# Varying a minibinder against an aphid rhodanese domain

The target is a rhodanese domain-containing protein from Aphidomorpha.

Target sequence: MIMSVYENVDYDCLLAKMDRKSFVIDVRECHELAATGSLPNSINIPLGELENDLNLPTDVFKEKYKVPKPDKENDEIVFSCARGNRSRRAAEIAFKLDYKKLYNYTGGWIEWSVKYPST

Starting minibinder: QSYVEELKELLKNMPPYRNAMLTALEAAAKYNGTVYIKDGLLYVKANGKIYIYDPPKGISEEEFLKLLQKTVEEGKKEYEKQQ

Backbone model:
Amino acid sequence: MIMSVYENVDYDCLLAKMDRKSFVIDVRECHELAATGSLPNSINIPLGELENDLNLPTDVFKEKYKVPKPDKENDEIVFSCARGNRSRRAAEIAFKLDYKKLYNYTGGWIEWSVKYPST
Amino acid sequence: QSYVEELKELLKNMPPYRNAMLTALEAAAKYNGTVYIKDGLLYVKANGKIYIYDPPKGISEEEFLKLLQKTVEEGKKEYEKQQ
């Protein structure tokens, strides 16, 4: 059995995964989110902290991020950044940590900010 | 005249990126950090933290990195003067 590291997803697939309560992790630095805003219901784990924070005990992760830690076998995780480069690296990191359902939002914040209604 | 002002001018049309970069470089100057590029990503290492950015499009990565390194070294010298 051959397992892919992650699947690339577009804007519409991201919306569908958000409707299904998939985890969305923005791996930009916190200053970037402060300047631009963030995807709805996403959490921010800067790429340089991701490996360490995915290795936190579940209660510590929940206290830090105010959401449950994703389950390695059952929870889908969509990674996002500005334009798909850092989030691809994030998916590779999570794959090495044995997370099974990994996705890369290739359009990132640049695409999101153009397509998502600002009403 | 200064490297930080040269950097601000270079990134003047990218205010969120410029502001984030200046914050990270200030930390590198204060805590004797370093800046490097690995696998097409820009790393700023300071005070036990690593900040990771996409390099800006349309600018030579080599020239951009040199400017960042000079900016950090300029900032380190300014912190030394405050001792």
């Amino acid at each position: 059995m051959i397992m892919s590291v992650y699947e690339n997803v577009d804007y519409d697939c991201l919306l569908a995964k958000m409707d299904r309560k998939s985890f969305v992790i923005d791996v930009r630095e916190c200053h970037e989110l402060a300047a631009t805003g963030s995807l709805p219901n996403s959490i921010n784990i800067p790429l340089g902290e991701l490996e360490n924070d995915l290795n936190l005990p579940t209660d510590v992760f929940k206290e830090k991020y105010k959401v449950p830690k994703p389950d390695k076998e059952n929870d889908e995780i969509v990674f996002s950044c500005a334009r798909g480069n850092r989030s691809r690296r994030a998916a590779e990191i999570a794959f090495k940590l044995d997370y099974k359902k990994l996705y890369n939002y290739t359009g990132g914040w640049i695409e999101w900010s153009v397509k998502y209604p600002s009403t | 005249q200064s490297y930080v002002e040269e950097l601000k001018e270079l990134l003047k049309n990218m205010p969120p990126y410029r502001n984030a970069m200046l914050t990270a470089l200030e930390a590198a100057a204060k805590y004797n950090g370093t800046v490097y590029i690995k696998d097409g990503l820009l790393y700023v290492k300071a005070n036990g933290k690593i900040y990771i950015y996409d390099p800006p499009k349309g600018i030579s990565e080599e020239e951009f990195l040199k400017l960042l390194q000079k900016t950090v070294e300029e900032g380190k010298k300014e912190y030394e003067k405050q001792q």

All structures and binding effects here are computed estimates that would need confirming by experiment.

1. How does I52K look for binding? In the starting design, Ile52 on the binder's third strand makes backbone hydrogen bonds to the target's Glu29 and Arg86 and rests against Leu47, Gly48 and Arg86. Poor: predicted binding deteriorates sharply, and the starting design remains the current lead. No reliable binding pose emerges. Lysine probably suits neither neighbour, bringing a charge to the greasy Leu47 and repulsion to the positive Arg86.

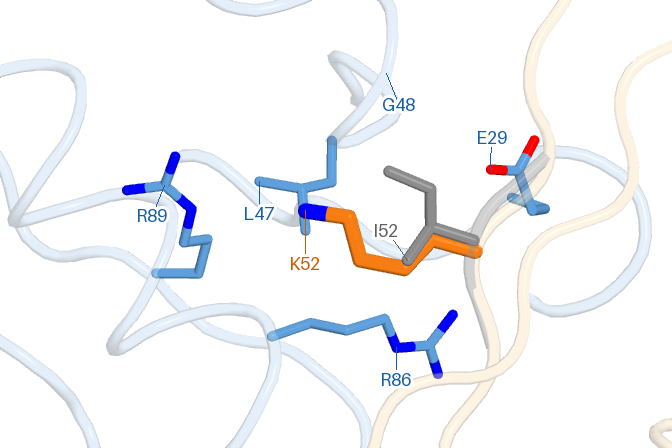
I52K overlaid on the earlier pose near the target's Glu29, Leu47 and Arg86, with the old side chain gray, the new one orange and target residues blue. The close-ups each come from a single predicted structure, whose polar contacts are dashed; only those that persist from model to model count as bonds in the text.

2. Does I52N/D54A do anything to binding at all? Besides Ile52, it replaces the binder's loop residue Asp54, which touches the target's Arg83, hydrogen-bonds to Asn85 and forms a salt bridge with Arg86. Yes, it greatly weakens predicted binding, leaving no trustworthy model of the complex. Losing either the hydrophobic contact or the charge pair could be responsible, and this variant cannot separate the two.

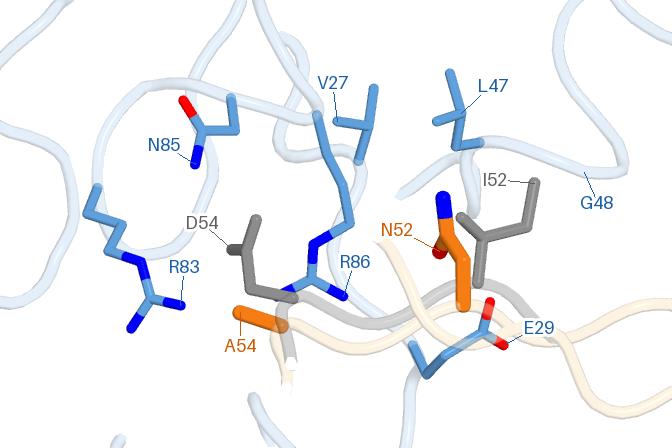
I52N/D54A overlaid on the earlier pose, with target residues including Leu47, Arg83, Asn85 and Arg86.

3. Which bin does Y53F belong in: stronger binder, weaker binder or no change? The binder's Tyr53, also on the third strand, lies against the target's Glu29 and Glu32. Weaker binder, by prediction, and its placement on the target is uncertain. Phenylalanine keeps the ring and lacks only the hydroxyl, which suggests that a polar tip is useful beside these acidic residues.

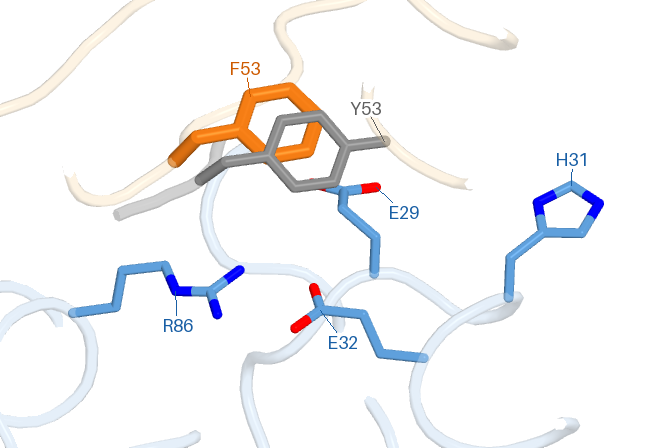
Y53F with the target's Glu29, His31, Glu32 and Arg86.

4. Would L41Q be a gain or a loss for binding? Leu41 reaches from the binder's second strand to the target's Arg86. A large predicted loss, with no convincing bound arrangement. Arginine has a hydrocarbon stem beneath its charged tip, and leucine may cover that stem better than the polar glutamine can.

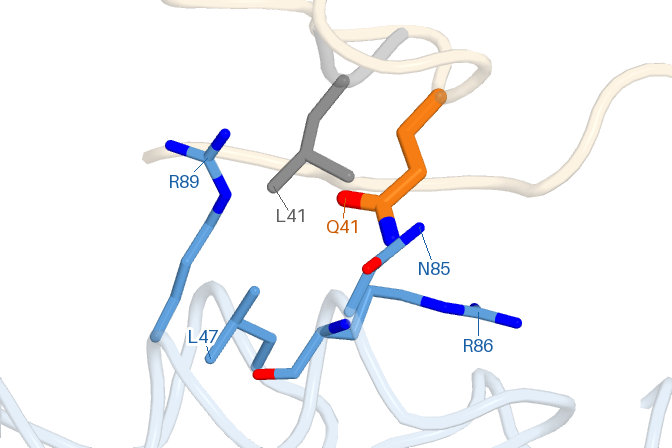
L41Q with the target's Leu47, Asn85, Arg86 and Arg89.

5. How does P16Y/P55T look for binding? Pro16, in the binder's second helix, touches the target's Ala35, while the binder's loop residue Pro55 makes a backbone hydrogen bond to the target's Arg83. Promising: predicted binding improves greatly, and this becomes the current lead. Tyr16 hydrogen-bonds to the target's Arg28 and Glu32 and nestles against Thr36, Ala82 and Trp109, while Thr55 keeps the backbone bond. The target's His31 trades its contact with the binder's Ala20 for one with Tyr53, and the binder's Asp54 loses its bond to the target's Asn85. The tyrosine's ring and hydroxyl offer a plausible explanation, though neither mutation is tested alone.

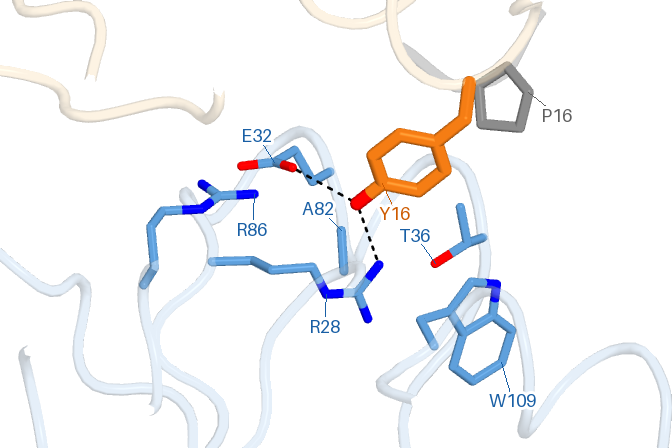
P16Y, with the old binder overlaid on the new pose, among the target's Arg28, Glu32, Thr36, Ala82 and Trp109.

6. Does A20E do anything to binding? In the current lead, Ala20 on the second helix only grazes the target's His31 and Glu32. Yes, computed binding weakens severely. Glu20 touches His31 but sits near the target's negative Glu29. The binder's Tyr16 also loses its hydrogen bonds and its contact with the target's Thr36, meeting Ala35 instead. Charge repulsion may be nudging the helix out of position.

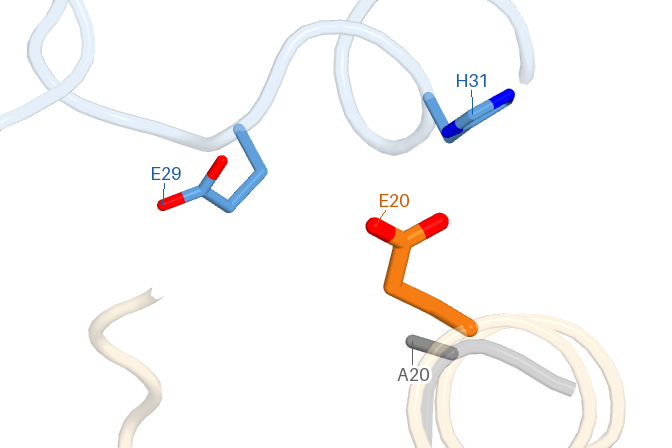
A20E, with the old binder overlaid on the new pose, beside the target's Glu29 and His31.

7. Does Y53N make a stronger binder, a weaker binder or no difference? The binder's Tyr53 now lies against the target's Glu29, His31 and Glu32, with a hydrogen bond to His31. A much weaker binder is predicted, and it cannot be placed reliably. Asparagine can form hydrogen bonds, but it probably lacks the reach and broad surface that tyrosine supplies here.

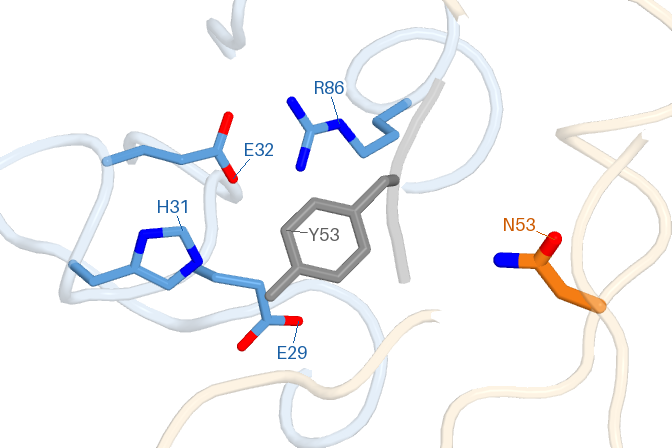
Y53N overlaid on the earlier pose, with the target's Glu29, His31, Glu32 and Arg86.

8. Would T23H/S60D be a gain or a loss? Thr23 on the binder's second helix touches the target's His31, whereas Ser60, in a binder loop, has no consistent partner on the target. A loss in predicted binding. Neither new residue holds a contact, and the binder's Tyr16 gives up the target's Arg28, Glu32 and Ala82 for Ala35. Histidine may fit poorly where the smaller threonine sits, although a contribution from S60D cannot be excluded.

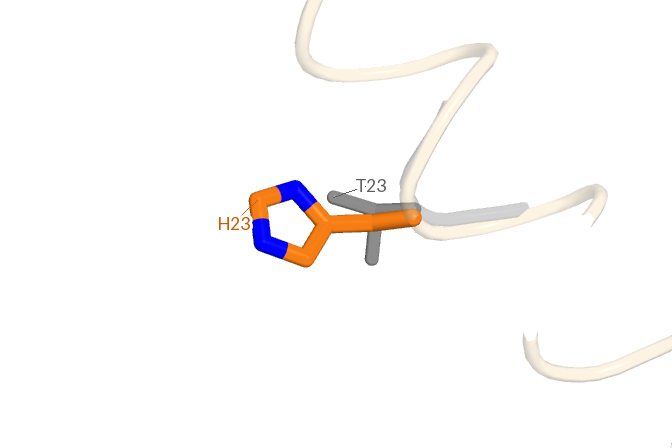
T23H, with the old binder overlaid on the new pose and no target residue near enough to draw.

9. How does Y16W/I52N look? The binder's Tyr16 hydrogen-bonds to the target's Arg28 and Glu32 and contacts Thr36, Ala82 and Trp109, while its Ile52 supplies backbone bonds and leans on the target's Leu47. Poor: modelled binding deteriorates badly, with no dependable pose. Tryptophan is bulkier and lacks the hydroxyl, but I52N also appears in variant 2, so the drop may say little about position 16.

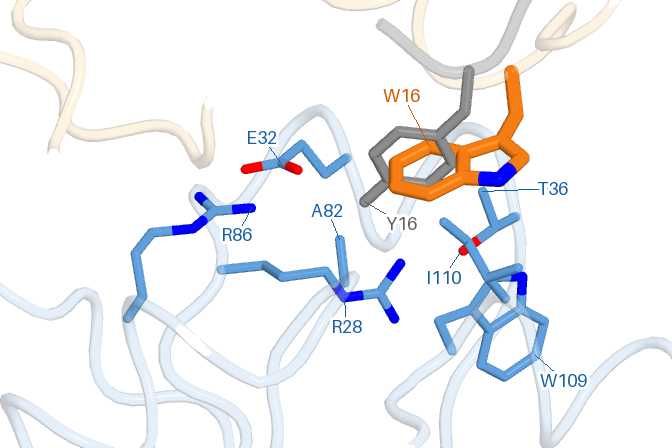
Y16W with target residues including Arg28, Glu32, Thr36, Trp109 and Ile110.

10. Does Y17R affect binding at all? Tyr17, on the binder's second helix, hydrogen-bonds to the target's Arg83 and touches Ile110. Yes, it is predicted to weaken binding greatly. Arg17 puts a positive charge next to Arg83, and the neighbouring Tyr16 loses its hold on the target's Arg28, Glu32 and Ala82. Repulsion is the likely cause, and an added contact between the binder's Ile52 and the target's Gly48 does not compensate.

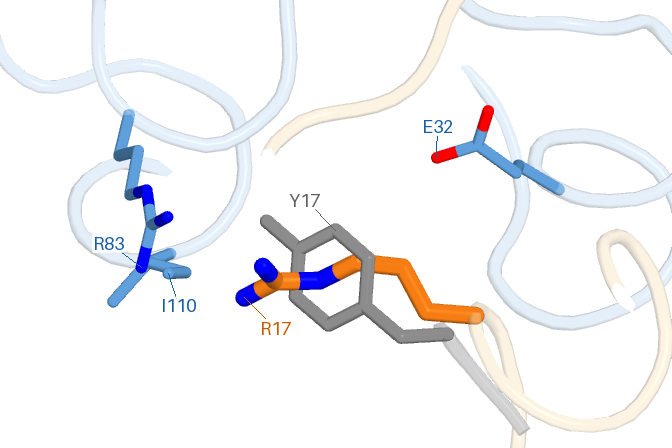
Y17R, with the old binder overlaid on the new pose, near the target's Glu32, Arg83 and Ile110.

11. Where does Y17D fall: stronger binder, weaker binder or no change? It removes the same tyrosine from beside the target's Arg83 and Ile110. Stronger binder, in the prediction, and Y17D joins the current lead. Asp17 forms a salt bridge with Arg83, which parts from the binder's Thr55 and from its like-charged Lys57. Taken with Y17R, this suggests that position 17 responds to charge, with an acid best complementing the target's arginine.

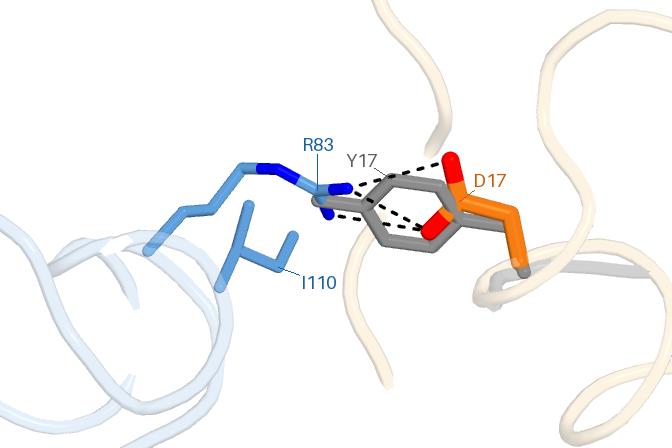
Y17D with the target's Arg83 and Ile110.

12. Would K49T be a gain or a loss for binding? The binder's Lys49, on the third strand, forms a salt bridge with the target's Glu49, which happens to share its number. A heavy predicted loss, with no well-defined complex. Threonine is short and neutral, so it presumably cannot replace the reach or attraction of lysine.

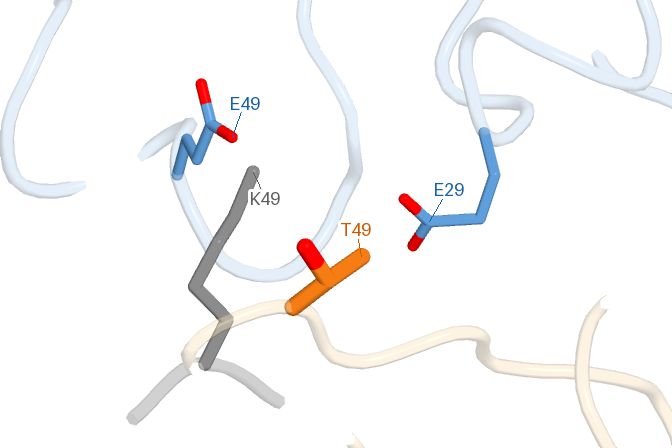
K49T overlaid on the earlier pose, with the target's Glu29 and Glu49.

13. How does I52W look for binding? The binder's Ile52 still rests on the target's Leu47, with its backbone bonded to Glu29 and Arg86. Poor: expected binding falls steeply, and no credible pose is found. Hydrophobic character alone seems insufficient. The large ring may keep the strand too far from the target to make its backbone bonds.

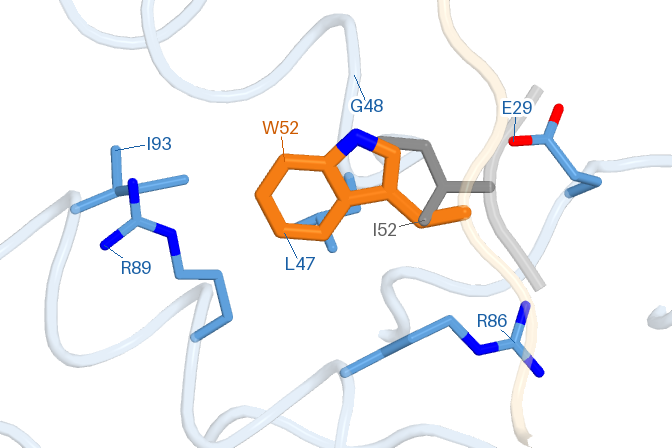
I52W with the target's Glu29, Leu47, Gly48, Arg86, Arg89 and Ile93.

14. Does Y53F do anything to binding in the current lead? Here the binder's Tyr53 touches the target's Glu29, His31 and Glu32 and hydrogen-bonds to His31. Yes, it weakens predicted binding drastically. Phe53 keeps only the Glu29 contact. The binder's Tyr16 exchanges the target's Arg28, Glu32 and Ala82 for Ala35, and its Asp17 ends up near the target's like-charged Glu32. The hydroxyl at position 53 therefore appears to help seat the helix as well as the strand.

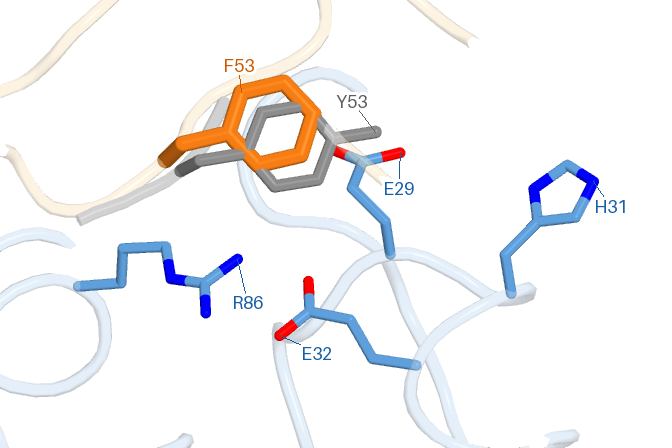
Y53F beside the target's Glu29, His31, Glu32 and Arg86.

15. Which bin takes A27I: stronger, weaker or unchanged? Ala27, on the binder's second helix, makes no lasting contact with the target. Stronger, as computed, and the mutation is carried into the current lead. Ile27 only brushes the target's His31, but the target's Arg89 gains a hydrogen bond to the backbone of the binder's Asp39 and a contact with its Leu41. The larger side chain might adjust how the binder sits, though its own contacts do not explain the gain.

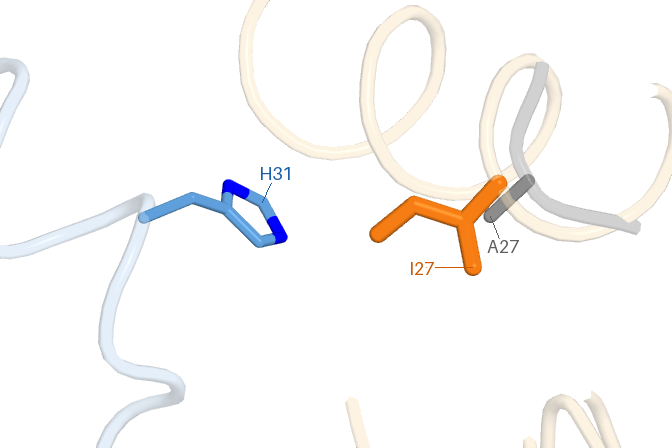
A27I with the target's His31.

16. Would T23S/I52E be a gain or a loss? The binder's Thr23 touches the target's His31, and its Ile52 meets the target's Leu47 while bonding through the backbone to Glu29 and Arg86. A large loss in predicted binding. Both new residues keep those contacts, but the binder's Asp54 trades its salt bridge with the target's Arg83 for bonds to the backbone of Arg83 and Arg86, plus packing against Arg86. The contacts give no clear explanation. Pulling a charged glutamate out of water to lie beside Leu47 may be costly, and T23S could also contribute.

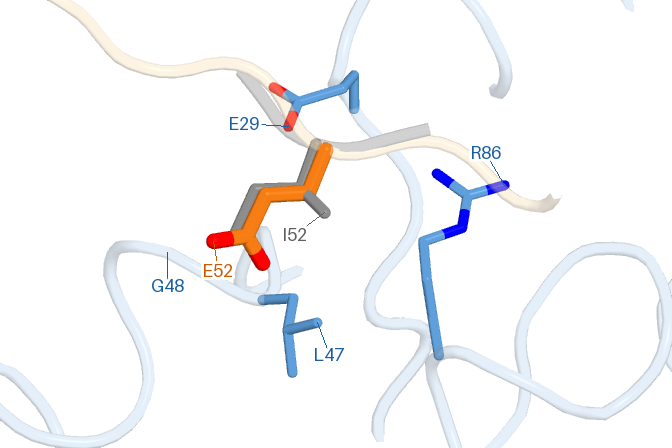
I52E with the target's Glu29, Leu47, Gly48 and Arg86.

17. How does Y16P/D17Y look for binding? It restores the starting residues where the binder's Tyr16 engages the target's Arg28, Glu32, Thr36, Ala82 and Ile110, and its Asp17 pairs with the target's Arg83. Poor: predicted binding deteriorates sharply. Neither restored residue maintains a target contact. Arg83 returns to the binder's Thr55 and Lys57, and the contacts with the target's Arg89 disappear. Since Thr55 is still present, positions 16 and 17 together seem to provide an anchor that it cannot replace.

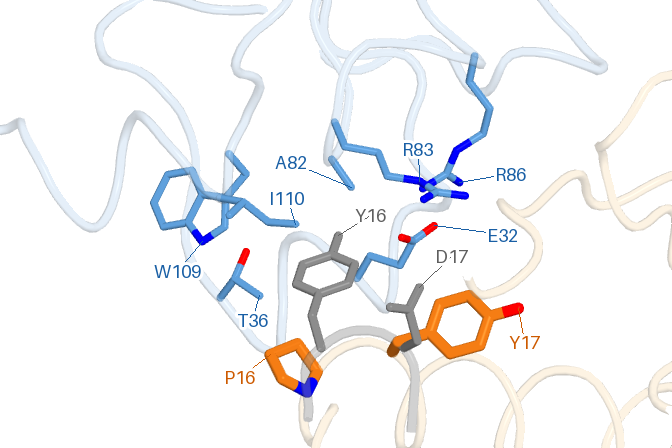
Y16P/D17Y with target residues including Glu32, Thr36, Ala82, Arg83 and Ile110.

The best design overall is variant 15, which carries P16Y/Y17D/A27I/P55T. Its interface is modelled with confidence, and it is predicted to bind far better than the start.

Final sequence: QSYVEELKELLKNMPYDRNAMLTALEIAAKYNGTVYIKDGLLYVKANGKIYIYDTPKGISEEEFLKLLQKTVEEGKKEYEKQQ

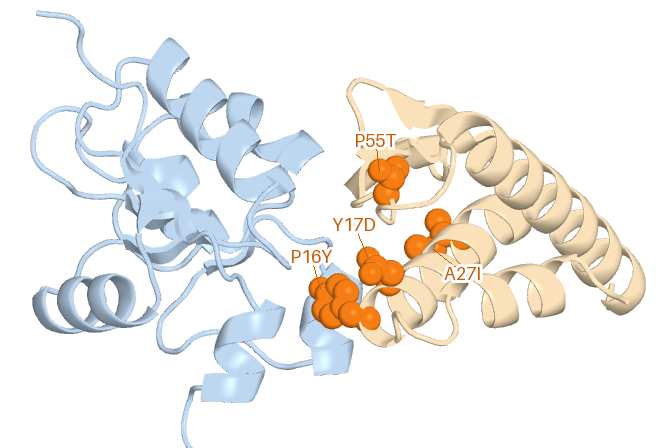
The whole final complex, with the target pale blue, the binder pale orange and side chains that differ from the start as orange spheres.

For this target, the predictions favor a binder that engages with both a helix and a strand. On the helix, they favor tyrosine at 16, able to pack while hydrogen-bonding to the target's Arg28 and Glu32, and an acid at 17 facing the target's Arg83. The binder's Thr23 rests on the target's His31, and isoleucine is preferred to alanine at 27 for reasons that remain unclear.

On the third strand, the preference is for a moderately sized hydrophobic residue at 52, tyrosine with both ring and hydroxyl at 53, and lysine over threonine at 49. Nearby, the binder's Leu41 offers a nonpolar surface to the target's Arg86 and Arg89, while its Asp54 pairs with the target's Arg83 and Arg86.

The predictions disfavor like charges at close range, as with arginine at binder position 17 or glutamate at 20. They also argue against charged, polar or very bulky residues at 52, a polar replacement at 41, and any trimming of Tyr53.